Client: What surface does this minibinder cover on its target, a bacterial glycoside hydrolase family 88 protein?

Consultant: A largely hydrophobic patch where target helices lie beside short strands. The 93-residue binder covers it mainly with its fourth helix. All the structures and outcomes here are computed predictions, with no measurement to confirm them.

Client: The target sequence is: MLAIFKRLIEAIVLVQDQTSGVWYQVLDQGNRAGNYLEASGSCMFLYSILKAVCMGYLGKEYDSVAQTGFQGILENFIRVDEQGMVNLDKTCGGCGLGGVPYRDGSYEYYVTEKIVTNDYKGVGSFVLASIEIECRTL

The starting binder is: SKNEELLEKLAKILEGAKKSGELTKEFIEEIIDIVSEMIKNGEISAKDALNVMMSKVAGDDEISEELLSIIEERFSEFLLQFLAKKRLGLPVN

Structure prediction before any mutation:
């Protein structure tokens, strides 16, 4: 089971966008029109990487991936408004956590779902990732 | 430490309210407000406070699920502000 888990995390890291440090709604199609960087999936992937390193399932070589990813989350999804309040942008409002879409029909479904600010799926995932990143600085 | 003392008090308050049947939505919302202030003041850690609240409210009934949902939604709104502002070097009010 550890070998399968490790291969899954390695695949997730391979589709991390190198410019932003985060993940697209449709993971392996960053150049495709309509695709966008998505907050809840990005936070969940980062949380999973951090948790696995913290628990000893993955080596410390993933720390740099995680730090790059967390910086990307702050830069791409966190917006401070005119009232000084933090907002989490770019969560897919109708999409649950789940499997990768299969084909073009699946692509259109995932990229046309509503994009929501402060959706609870995104906020909760961000909180989990933020708590775990503090564990890594120890 | 002060963190450990306050977490133990929090745990006992939640346990007591659960035993007396007074663990209500209004009680949890009030606890969240108090804990949020303690976190802003540096008196307890966000991680430990979240863990205590989730563990002491946990149960198999509808009331426990509803209270957990309130903690996850309302406390996460506070934690978004606190954790993100802390990372960005902004004041946490």
């Amino acid at each position: 089971m550890l070998a399968i888990f490790k291969r899954l995390i390695e695949a997730i890291v391979l589709v991390q966008d190198q410019t932003s440090g985060v993940w697209y709604q449709v993971l392996d199609q960053g150049n495709r029109a309509g695709n966008y960087l998505e907050a809840s999936g990005s936070c969940m992937f980062l949380y999973s990487i951090l948790k696995a390193v913290c628990m000893g399932y993955l080596g410390k070589e993933y720390d740099s991936v995680a730090q790059t990813g967390f910086q990307g989350i702050l830069e791409n999804f966190i917006r401070v408004d005119e009232q000084g309040m933090v907002n989490l942008d770019k969560t897919c409002g109708g999409c649950g956590l789940g499997g990768v879409p299969y084909r073009d029909g699946s692509y259109e479904y995932y990229v046309t779902e509503k994009i929501v600010t402060n959706d609870y799926k995104g906020v909760g995932s961000f909180v989990l990732a933020s708590i775990e990143i503090e564990c890594r600085t120890l | 430490s002060k963190n450990e003392e306050l977490l133990e008090k929090l745990a006992k308050i939640l346990e007591g309210a659960k035993k007396s049947g007074e663990l209500t939505k209004e009680f949890i919302e009030e606890i969240i407000d108090i804990v949020s202030e303690m976190i802003k003041n540096g008196e307890i850690s966000a991680k430990d406070a979240l863990n205590v609240m989730m563990s002491k409210v946990a149960g198999d009934d509808e009331i426990s699920e509803e209270l957990l949902s309130i903690i996850e939604e309302r406390f996460s709104e506070f934690l978004l502000q606190f954790l993100a502002k802390k990372r960005l070097g902004l004041p946490v009010n």

What does changing binder Glu73 to Lys do?

Consultant: It ranks about the same, so Glu73 stays. In helix 4, the glutamate rests against target Tyr120, which the lysine only grazes. Neither that packing nor the negative charge seems essential.

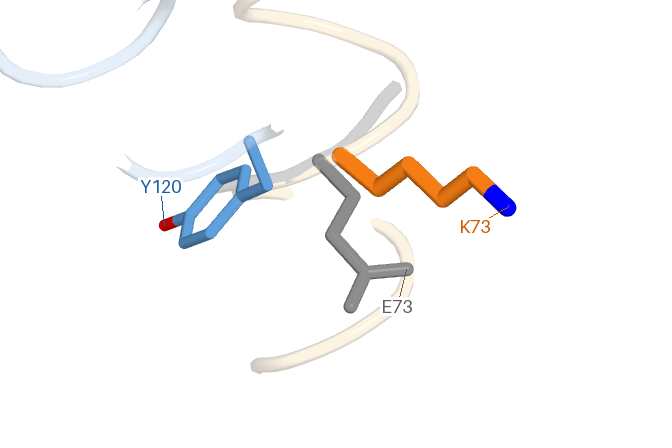
Glu73 to Lys beside target Tyr120, with the old side chain gray, the new one orange and the target blue. Here and below, any dashes link polar atoms that lie close in one sampled model; the description keeps to bonds found in a majority of the models.

Client: And binder Leu83 to Asp?

Consultant: Predicted binding is far weaker, and the change is dropped. Leu83, in helix 4, lies against target Val127 and Ser130. With aspartate, the binder cannot be placed reliably, probably because burying a charge on this mostly nonpolar surface is costly.

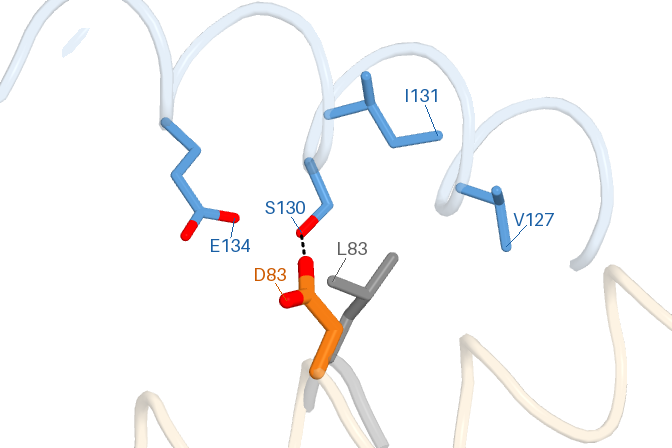
Leu83 to Asp, with target Val127, Ser130, Ile131 and Glu134.

Client: What about binder Ile71 to Phe?

Consultant: It ranks better and becomes the best design so far. Neither side chain at this helix 4 position keeps contact with the target, but binder Leu50 and Leu83 now reach target Ile131. The larger ring may adjust how the binder's helices sit together.

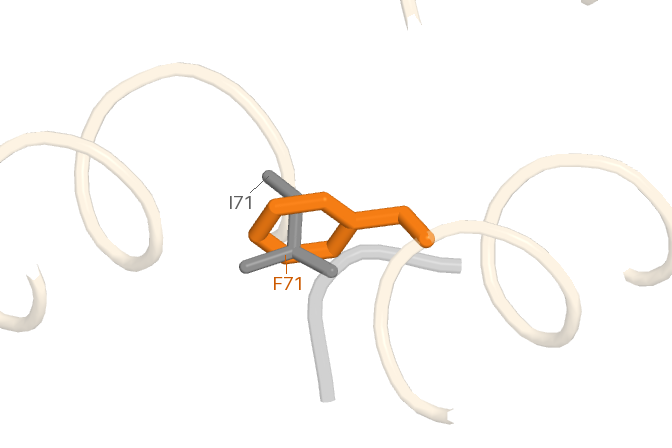
Ile71 to Phe, with no target residue near enough to draw.

Client: With Phe71 in place, how does binder Ser69 to Asn fare?

Consultant: The predicted effect is neutral, so serine remains. Both small polar residues stay clear of the target at this spot in helix 4.

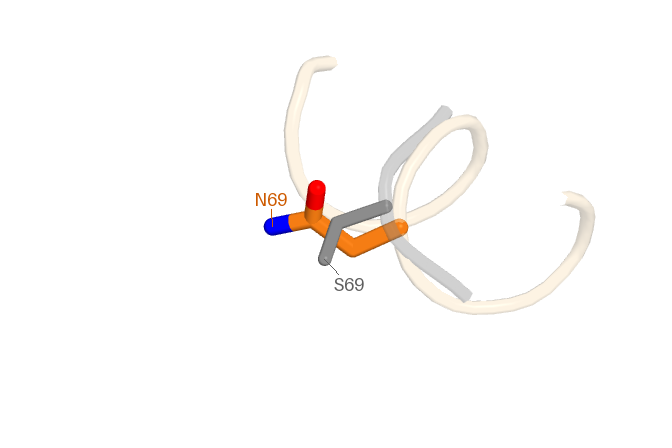
Ser69 to Asn, with no target residue in range.

Client: What comes of binder Ala46 to Leu?

Consultant: It is inferior by the score to the best design so far and is set aside. Ala46, in helix 3, just brushes target Ile131. Leucine loses that touch, and binder Lys47 and Leu83 also come off Ile131, suggesting that the extra bulk displaces nearby packing.

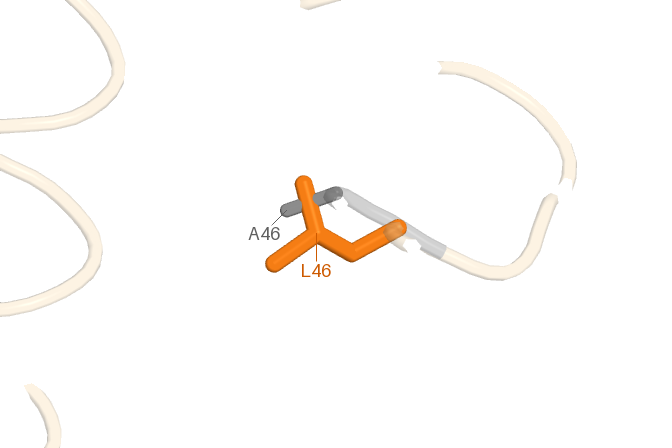
Ala46 to Leu, with no target residue close by.

Client: And binder Arg87 to Met?

Consultant: The ranking hardly moves, and arginine stays. From helix 4, Arg87 leans on target Phe70, while methionine also reaches Leu74, Ser130, Ile133 and Glu134. The contacts do not explain why this broader packing brings no gain.

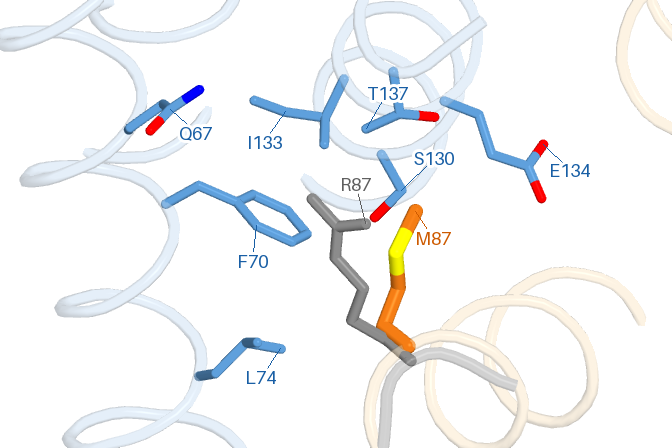
Arg87 to Met among target residues including Phe70, Leu74, Ser130, Ile133 and Glu134.

Client: How does the step from binder Leu80 to Tyr turn out?

Consultant: It ranks far worse, so leucine is retained. Leu80, in helix 4, nestles among target Val86, Val123 and Phe126. Tyrosine adds target Ile78 and Leu88 and hydrogen bonds to the backbone of target Asn87 and Leu88, while the binder's own Leu88 meets target Val86.

However, binder Lys85 loses its hydrogen bond to the backbone of target Gly84, and binder Glu73 no longer packs against target Tyr120. The bigger, more polar ring may fit only by shifting the whole helix.

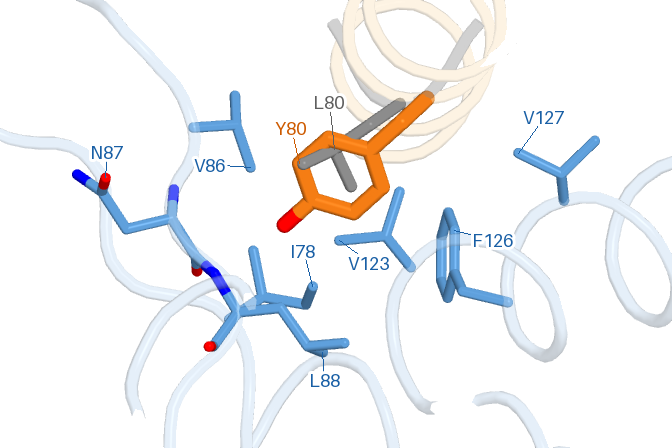
Leu80 to Tyr among target residues including Ile78, Val86, Asn87, Leu88, Val123 and Phe126.

Client: What if the binder takes Gln81 to Leu, Ala84 to Trp, Lys85 to Gln and Leu88 to Val together?

Consultant: That variant is expected to be a far weaker binder and is discarded. It has no dependable bound position. Beforehand, these helix 4 residues line the target strands: Gln81 meets target Met85 and Val86, Ala84 fits against Val86 and Phe126, and Leu88 skims Ile78 and Val80. Gln81 and Lys85 also hydrogen bond to the target backbone at Val86 and Gly84, respectively. Lost hydrogen bonding or crowding by tryptophan could be responsible, but no single change can be blamed.

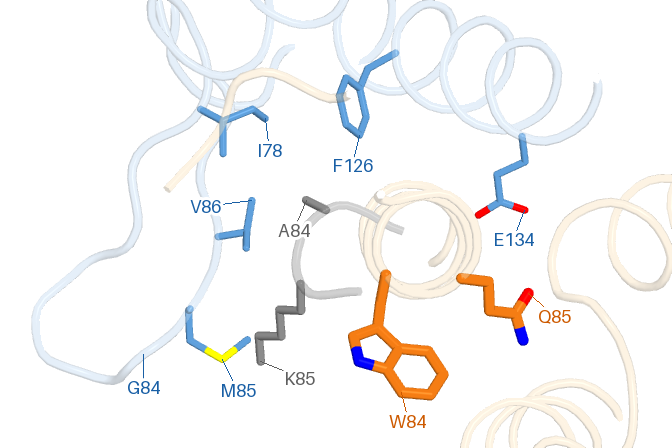
Lys85 to Gln and Ala84 to Trp, overlaid on the earlier pose near target Gly84, Met85, Val86 and Phe126.

Client: What about binder Glu73 to Leu?

Consultant: Predicted binding is essentially unchanged, and glutamate stays. In the best design so far, Glu73 both touches target Tyr120 and hydrogen bonds to it. Leucine keeps only the packing, so, as with lysine, the position looks tolerant.

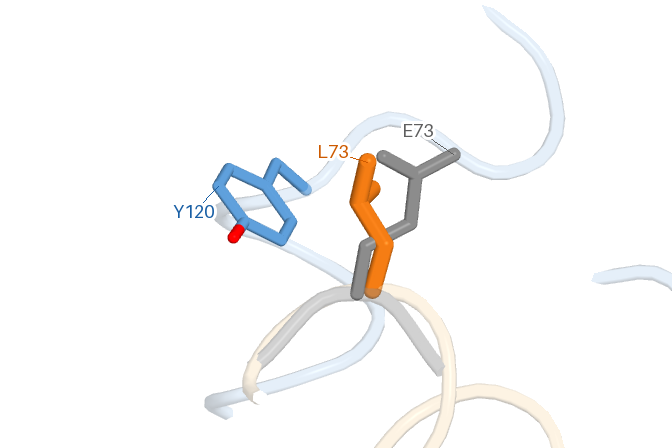
Glu73 to Leu beside target Tyr120.

Client: And binder Glu8 to Lys?

Consultant: It is level by the score and is not adopted. This helix 1 position engages the target with neither charge, which probably explains the indifference.

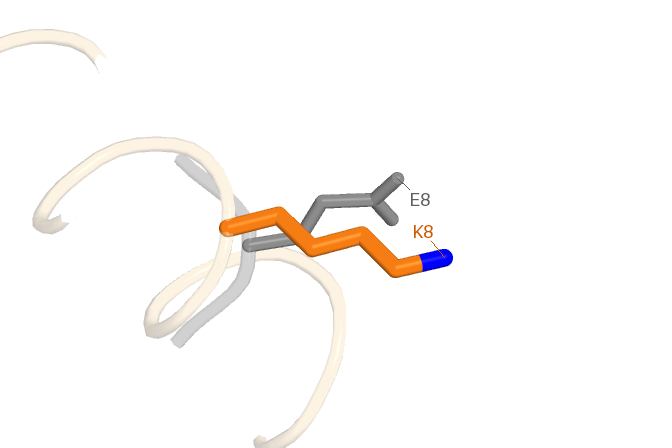
Glu8 to Lys, with no target residue nearby.

Client: What happens with binder Leu88 to Tyr?

Consultant: The predicted effect is strongly negative, so leucine stays. Near the end of helix 4, it lightly touches target Ile78 and Val80. Tyrosine presses on Ile78 and hydrogen bonds to the backbone of target Leu74. Those contacts do not account for the drop, though the ring may be too large here.

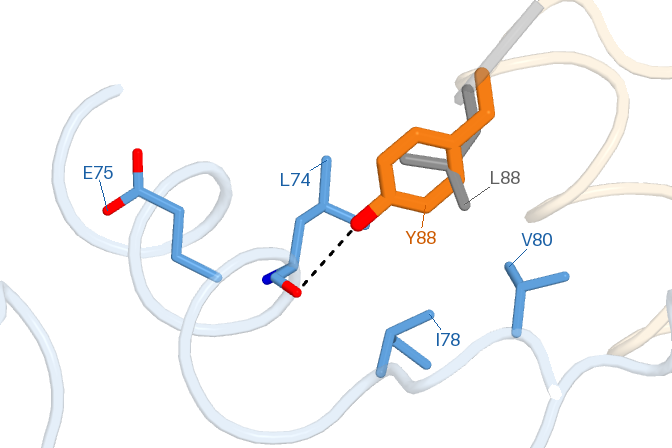
Leu88 to Tyr, with target Leu74, Glu75, Ile78 and Val80.

Client: How about binder Leu50 to His?

Consultant: It is superior by the score and joins Phe71 in the best design so far. Both side chains reach from helix 3 to target Ile131, so the contacts leave the gain unexplained. Histidine may preserve the packing while tolerating nearby water better.

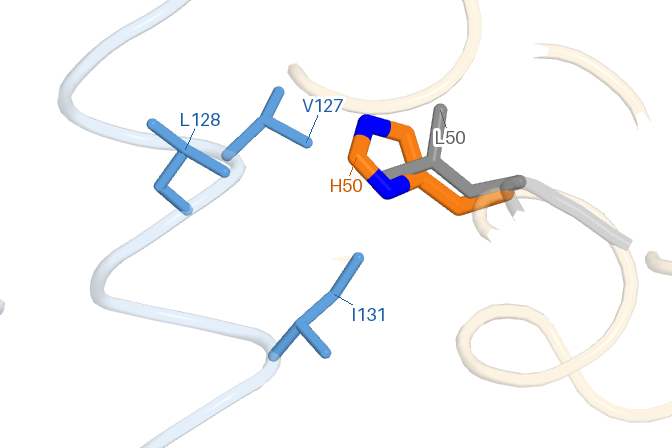
Leu50 to His, with target Val127, Leu128 and Ile131.

Client: And binder Leu88 to Asp?

Consultant: It ranks far worse and is rejected. The light contact with target Ile78 and Val80 disappears, and binder Leu90, in the following loop, lets go of Val80. Taken with tyrosine, this suggests that the site prefers a moderately sized, nonpolar side chain.

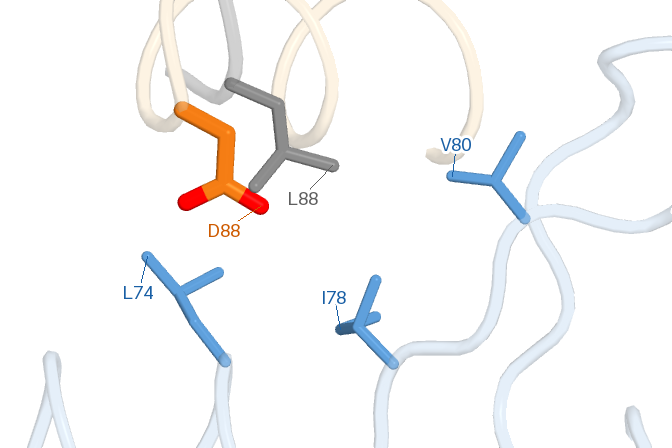
Leu88 to Asp, with target Leu74, Ile78 and Val80.

Client: What does binder Glu77 to Gln do?

Consultant: It ranks about level, so it is not carried forward from this step. Glu77, in helix 4, grazes target Val123, and glutamine grazes Asn118 as well. The charge seems to matter little at this fringe.

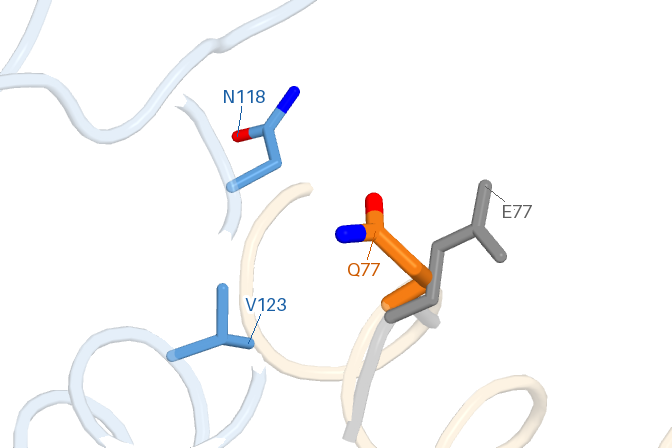
Glu77 to Gln beside target Asn118 and Val123.

Client: And binder Val35 to Thr?

Consultant: Predicted binding is much the same, and valine remains. Neither residue holds a target contact from helix 2. Binder Glu73 stops packing against target Tyr120, again at no apparent cost.

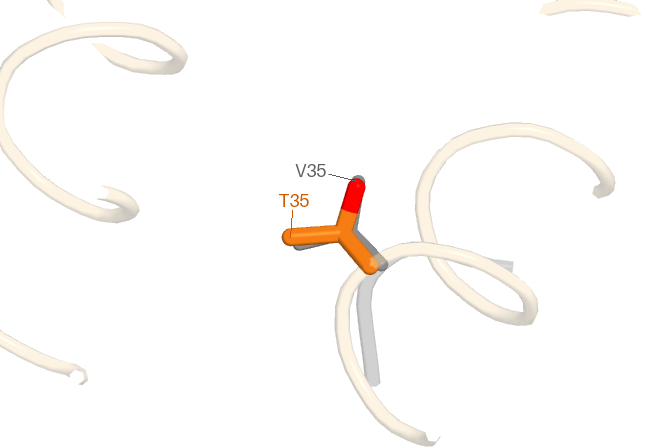
Val35 to Thr, with no target residue within reach.

Client: What about combining binder Lys47 to Met, Glu72 to Phe, Leu79 to Trp and Ala84 to Phe?

Consultant: The combination is far inferior by the score and is dropped. No trustworthy pose emerges. Beforehand, Lys47 in helix 3 lies along target Ile131 and Cys135. In helix 4, Leu79 meets target Val127, Ala84 meets Val86 and Phe126, and Glu72 has no lasting partner. The new aromatic rings may overcrowd the interface, although their separate effects are unknown.

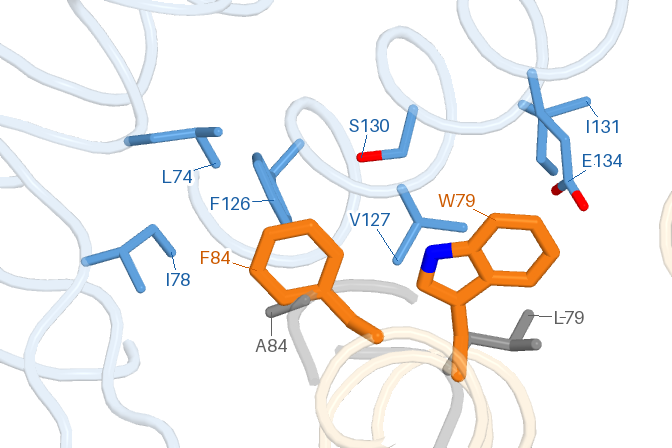
Ala84 to Phe and Leu79 to Trp, with target residues including Ile78, Phe126, Val127 and Ile131.

Client: And combining binder Lys2 to Arg, Leu6 to Lys, Ile28 to Leu and Glu77 to Gln?

Consultant: Predicted binding is stronger, and all four are kept. Positions 2 and 6 in helix 1 and 28 in helix 2 have no stable target contact before or after. Gln77 again brushes target Asn118 alongside Val123, and binder His50 gains target Val127. Since Gln77 alone is neutral, the other changes probably contribute, perhaps by resettling the helices, but none can be singled out.

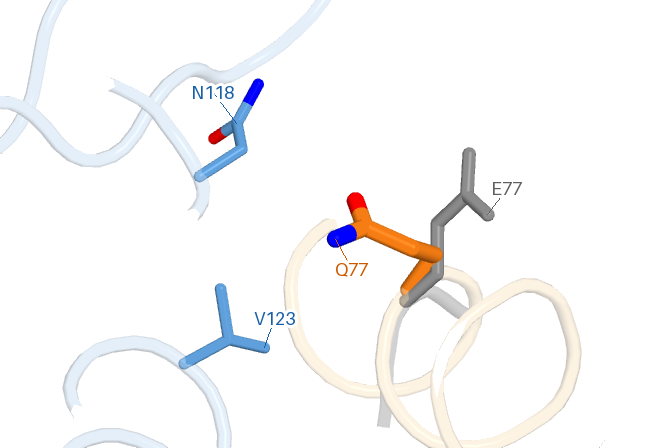
Glu77 to Gln in the combined variant, with target Asn118 and Val123.

Client: Which design is best overall?

Consultant: That one, which ranks far better than the start and has a confidently predicted interface. It carries Arg2, Lys6, Leu28, His50, Phe71 and Gln77.

Its sequence is: SRNEEKLEKLAKILEGAKKSGELTKEFLEEIIDIVSEMIKNGEISAKDAHNVMMSKVAGDDEISEELLSIFEERFSQFLLQFLAKKRLGLPVN

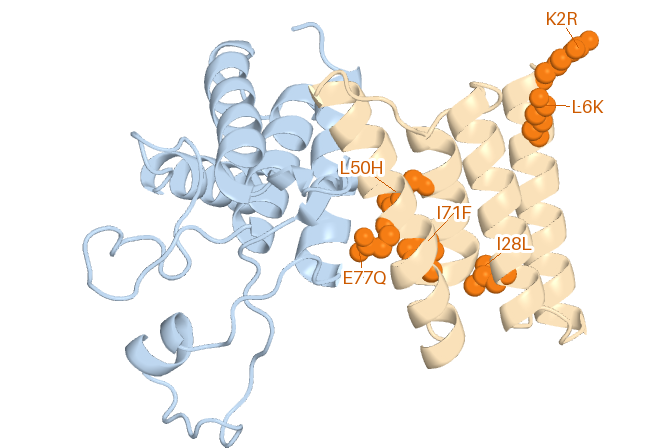
The final complex, with the target pale blue, the binder pale orange and side chains that differ from the start as orange spheres.

Client: So what does this target want from a binder?

Consultant: The predictions favor a helix 4 face with compact hydrophobic side chains: Leu79 and Leu83 on target Val127, and Leu80 and the small Ala84 on target Val86 and Phe126. Binder Leu88 and Leu90 cover the edge near target Val80. Around these, binder Gln81 and Lys85 hydrogen bond to the strand backbone, and Lys86 forms a salt bridge with target Glu134. From helix 3, Lys47 and His50 cover target Ile131, while binder Phe71 appears to help indirectly.

They disfavor aspartate at binder positions 83 and 88, tyrosine at 80 and 88, leucine at 46, and both combinations that put a large ring at 84. Positions 73, 77 and 87 tolerate the substitutions tried. Overall, they favor preserving the close fit of this face over adding contacts with bulkier side chains.